How does an antibody grip a helix that offers small side chains, greasy patches and negative charges side by side? It has to cover the nonpolar surface without stripping water from a carboxylate and leaving it unpartnered. That is the problem posed by our site, a helix and nearby loops on an AP2 domain-containing protein from Xanthomonas.

Here is the target: MSDHNISKLESACVVVVRRGGVTRTKQFSYARFGGQRAALREARAWRDSMLDALPPAKRWSGPRPRPLANKRSNQPVGVSEFVGGDGRLRYSVNWVDAEGVSRVKTFSAGDAKSASPEIVRKAERTARRFRRAYEQARKAGTEFDPTQFNDWR

And here is the starting antibody Fv: VH: EVQLVQSGAEVKKPGESLKISCKGSGYTSDIYLLGWVRQMPGKGLEWMGMITPKFNIIRYSPSFQGQVTISADKSITTAYLQWSSLKASDTAMYYCARMPTRSIKGKGGPWGQGTLVTVSS VL: DIVMTQTPLSSPVTLGQPASISCRSSQSLDRYDGNTYLSWLQQRPGQPPRLLIYKASTRASGVPDRFSGSGAGTDFTLKISRVEAEDVGVYYCMQDYDGPYTFGGGTKVEIK

Numbering runs sequentially along each chain. Binder residues carry VH or VL, and all others are the target's. Every structure and every change in binding comes from a computer model's view of the interface, and none is measured. We compare each mutant with the baseline, the best design so far.

## Mutant 1: VH S29Y+F55Y

VH S29 has no steady contact, while VH F55, in CDR-H2, rests against A45 and W46 on the helix. This pair is predicted to underperform the baseline. The model cannot place the mutant reliably. An added hydroxyl may be unwelcome on that nonpolar patch, but we cannot separate the two mutations.

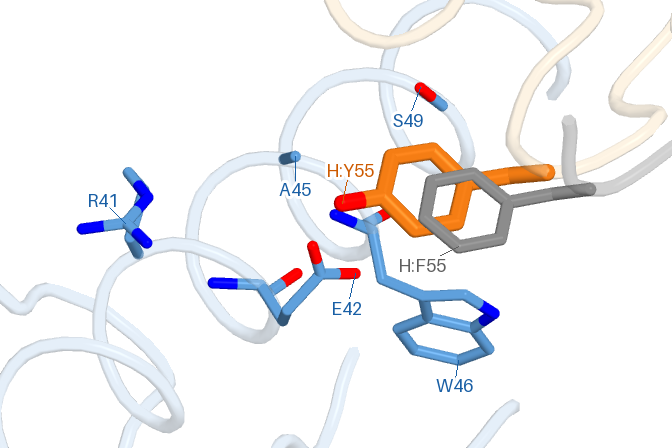
VH F55Y, overlaid on the earlier pose near A45 and W46, with the old side chain gray, the new one orange and target residues blue. Only one of the repeated predictions is pictured each time, with dashes for its possible hydrogen bonds; the description keeps to bonds found in a majority of the models.

## Mutant 2: VH F55Y + VL D98W

The same tyrosine now comes with a change at VL D98, which grazes P56 and A57. If we apply both, binding is expected to go down. Again there is no trustworthy structure. Suspicion falls on the shared tyrosine, though the bulky tryptophan could contribute.

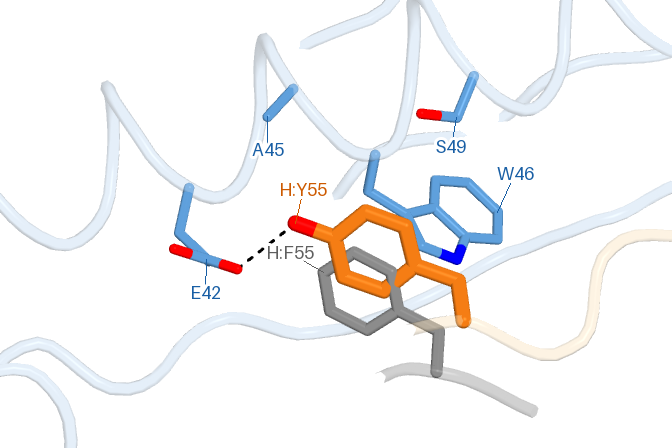
VH F55Y beside E42, A45, W46 and S49.

## Mutant 3: VH K54Y

VH K54 forms a salt bridge with E42. Carrying tyrosine there, the binder is predicted to bind about like the baseline, which stays in place. The tyrosine hydrogen-bonds to K26 and the pose shifts, with VH losing its hold on A45 and gaining contacts at M50 and A53. The gains plausibly offset the losses.

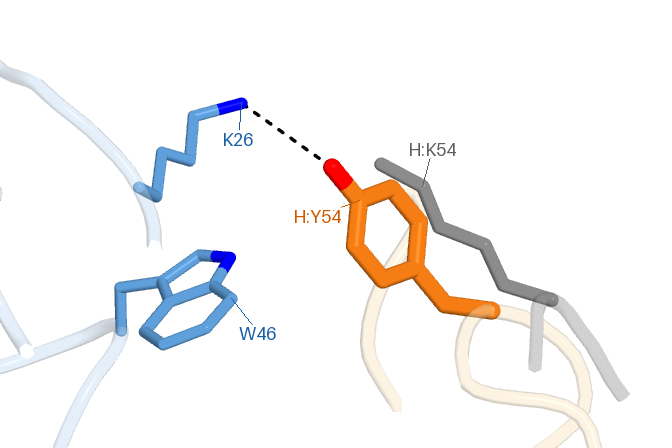
VH K54Y with K26 and W46, the old binder overlaid on the new pose.

## Mutant 4: VH I57M + VL Y32L

VH I57 lies against S49 and M50, and VL Y32 against E143 and D145. The model judges this mutant's binding worse than the baseline's. Its placement is uncertain, so we can only guess that flexible methionine fits less snugly, or that the aromatic ring is missed.

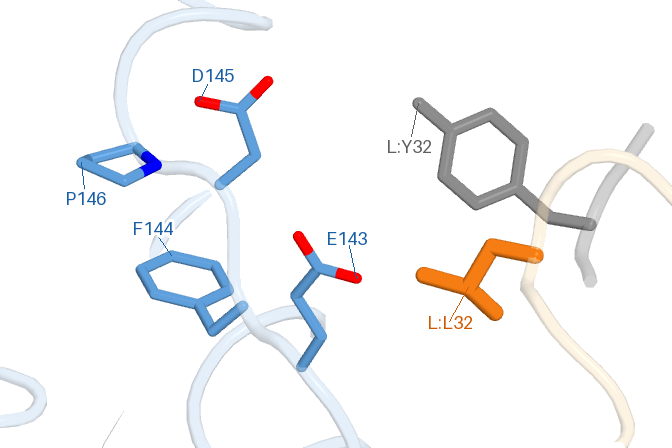
VL Y32L beside the target loop from E143 to P146.

## Mutant 5: VL D98Y

VL D98, in CDR-L3, only brushes P56 and A57. With tyrosine here, predicted binding is roughly maintained, and we keep the baseline. The ring settles against P55 and P56, as aromatics often do with prolines. VL G99 gains a backbone hydrogen bond with D52, but VH R59 loses its bond to the L54 backbone, perhaps making an even trade.

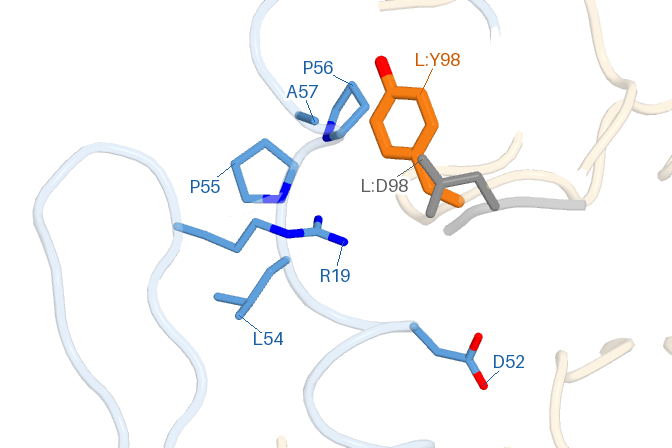
VL D98Y with P55, P56 and A57.

## Mutant 6: VL Y32N+Y97W

VL Y32 covers E143 and D145, while VL Y97 just reaches E143. The pair is predicted to about match the baseline, and is not carried forward. In a shifted pose, the asparagine skims T142 and the tryptophan skims the target's R59. The original packing on that acidic loop therefore seems dispensable.

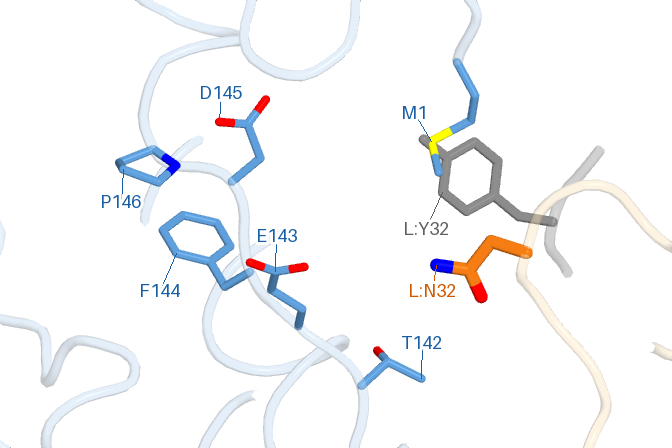
VL Y32N near T142, E143 and D145.

## Mutant 7: VH R102F + VL R31M

VH R102, in CDR-H3, lies along D48 and L51 and forms a salt bridge with D52. VL R31 pairs with E143. If both become hydrophobic, predicted binding falls. No dependable pose emerges, but neither new side chain can hydrogen-bond to a carboxylate, which may explain the drop.

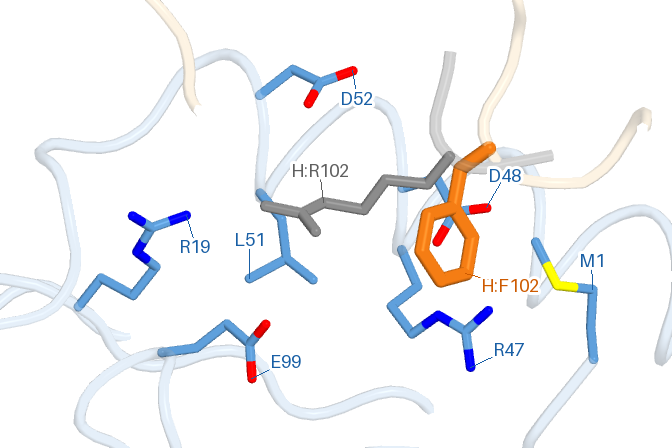
VH R102F, overlaid on the earlier pose, with D48, L51 and D52.

## Mutant 8: VH R59F+R102Y

VH R59 touches A53 and hydrogen-bonds to the L54 backbone, and VH R102 is the partner of D52. Carrying aromatics at both positions, the binder is modelled to bind worse than the baseline. The new contacts are unresolved, and either lost polar bonds or poorly fitting rings could be responsible.

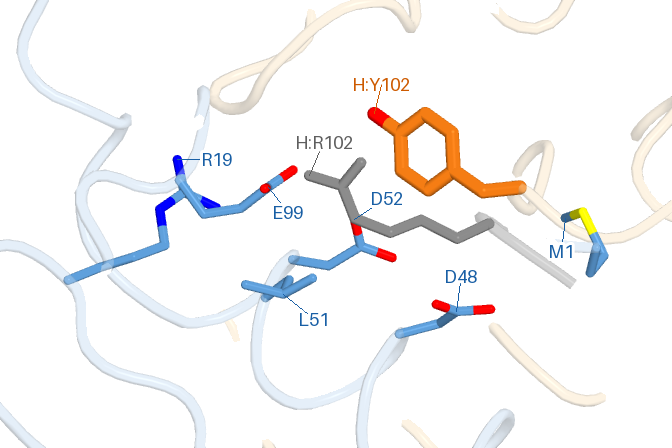
VH R102Y, overlaid on the earlier pose, near D48, L51 and D52.

## Mutant 9: VH K54R+I57Y

VH K54 pairs with E42, and VH I57 sits on S49 and M50. The model judges binding far worse, and cannot settle on a pose. Since arginine keeps the charge, and VH position 54 has already tolerated tyrosine, I suspect crowding at VH position 57, though that mutation is not tested alone.

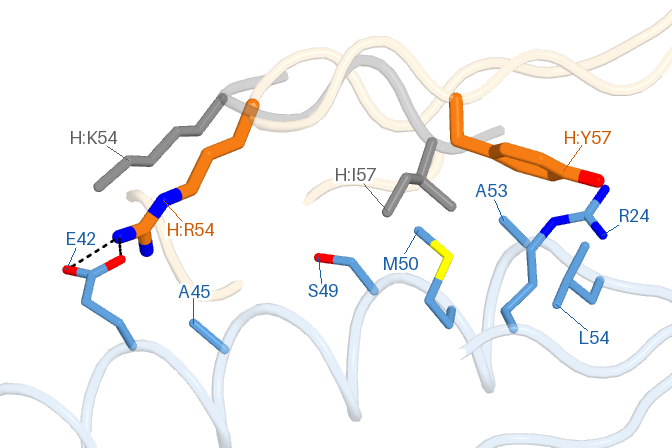
VH K54R+I57Y with E42, S49, M50 and A53.

## Mutant 10: VH F55W + VL Y32N

VH F55 covers A45 and W46, and VL Y32 meets E143 and D145. With both replaced, predicted binding is reduced. We have no reliable geometry, but the asparagine is tolerated in mutant 6, which hints that tryptophan is too large for this spot on the helix.

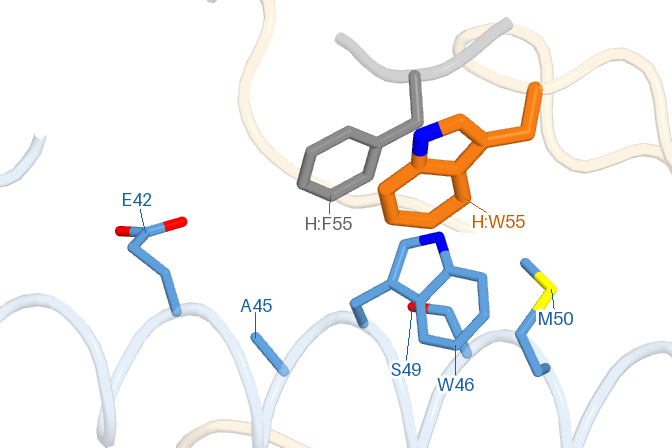
VH F55W beside A45, W46, S49 and M50.

## Mutant 11: VH R102H

This mutation alone removes the arginine that touches D48 and L51 and bridges to D52. It is predicted to outperform the baseline, and we carry it forward. The pose shifts, and histidine hydrogen-bonds to D52 through both backbone and side chain. VH S103 gains contact with D48, while VL R31 and VL Y32 leave the acidic loop. A compact polar residue may let the CDR-H3 backbone approach D52 closely enough to outweigh the lost salt bridges.

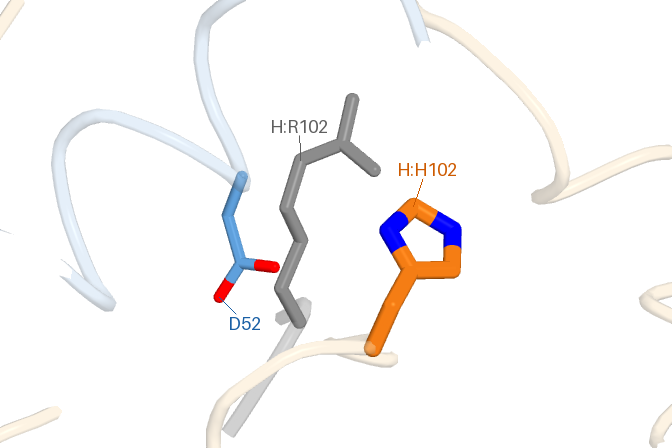
VH R102H with D52, the old binder overlaid on the new pose.

## Mutant 12: VH F55Y + VL T58N

VH F55 now touches S49 as well as A45 and W46, whereas VL T58 has no lasting contact. If we change both, binding is expected to drop sharply. The model offers no credible placement. Every mutant containing VH F55Y has lost ground, which points toward the hydroxyl without isolating it.

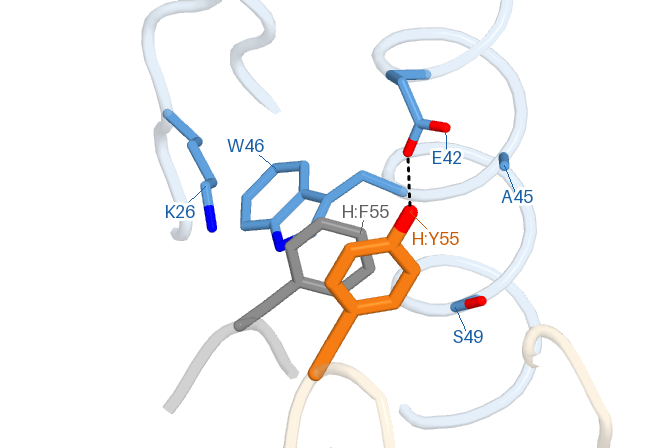
VH F55Y with K26, A45, W46 and S49.

## Mutant 13: VH I31P+S103M

VH I31 lightly touches A45 and S49. VH S103 contacts D48 and hydrogen-bonds to D52 through backbone and side chain. Carrying both mutations, the binder is predicted to bind better, and becomes our baseline. Proline rests on A45. Methionine gives up the side-chain bond, keeps the backbone one, and spreads across D48, L51 and D52. Fuller packing probably helps, though either mutation could supply the gain.

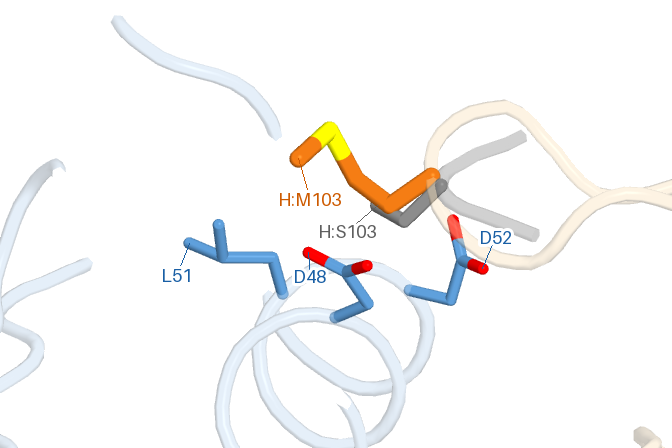
VH S103M with D48, L51 and D52.

## Mutant 14: VH H102R

VH H102 leans on D52 and hydrogen-bonds to it, and here we restore arginine. The model judges binding worse, so histidine stays. Arginine retains the backbone bond, but makes no salt bridge with D52 and brings its positive charge near R19. Repulsion and the lost side-chain bond are likely costs.

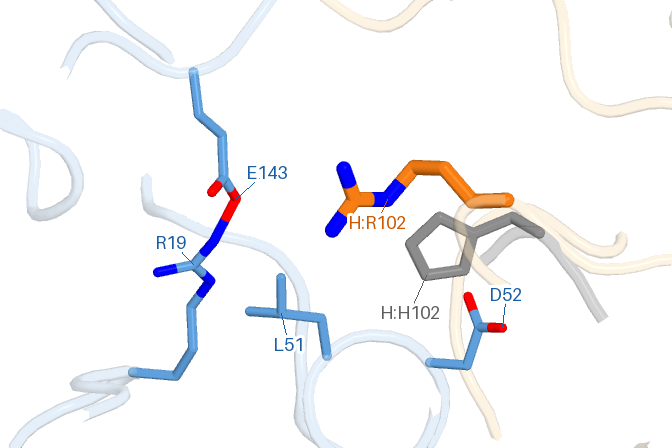
VH H102R near R19, L51, D52 and E143.

## Mutant 15: VH T52I + VL R31Y

VH T52 sits against S49, and VL R31 now lies on P56. With these mutations applied, predicted binding is enhanced, and we keep both. Each new side chain retains its predecessor's partner, while VL Y32 gains a hydrogen bond to R19 and contact with A57. Better nonpolar packing, or less positive charge in the neighborhood of R19, could explain this, but neither mutation can claim the credit alone.

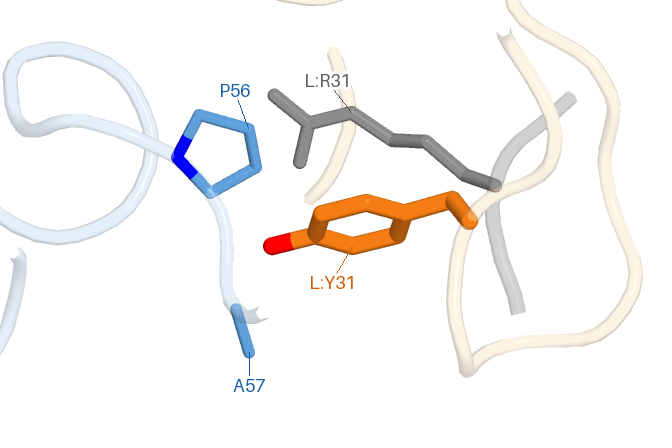
VL R31Y with P56 and A57.

## What this target wants

The best design in the series is mutant 15, which carries VH I31P+T52I+R102H+S103M and VL R31Y. Its predicted binding is far better than the start's, and its interface is modelled with confidence.

Here is its sequence: VH: EVQLVQSGAEVKKPGESLKISCKGSGYTSDPYLLGWVRQMPGKGLEWMGMIIPKFNIIRYSPSFQGQVTISADKSITTAYLQWSSLKASDTAMYYCARMPTHMIKGKGGPWGQGTLVTVSS VL: DIVMTQTPLSSPVTLGQPASISCRSSQSLDYYDGNTYLSWLQQRPGQPPRLLIYKASTRASGVPDRFSGSGAGTDFTLKISRVEAEDVGVYYCMQDYDGPYTFGGGTKVEIK

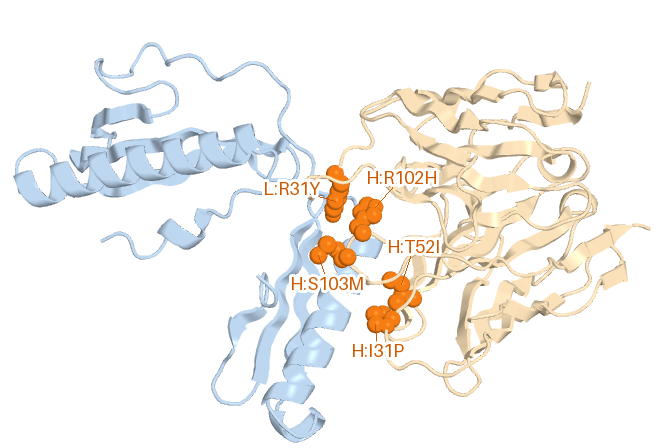
The final complex, with the target pale blue, the binder pale orange and side chains that differ from the start as orange spheres.

The predictions favor hydrogen bonds at D52, surrounded by close packing. VH H102, VH M103 and VH I104 all offer their backbones to that aspartate. This arrangement seems to suit a compact polar side chain at VH 102, followed by hydrophobic ones covering D48, S49 and L51.

Elsewhere on the helix, they favor nonpolar side chains of fitting size: VH P31 on A45, VH I52 on S49, VH F55 across A45, W46 and S49, and VH I57 on S49 and M50. VH K54 pairs with E42, though that bridge appears replaceable. Beyond the helix, VL Y31 and VL Y97 cover P56, and VL Y32 bonds to R19.

They argue against arginine at VH 102, where it can approach R19. More tentatively, because the evidence comes from paired mutations, they also disfavor phenylalanine or tyrosine there, tyrosine or tryptophan at VH 55, and methionine or tyrosine at VH 57.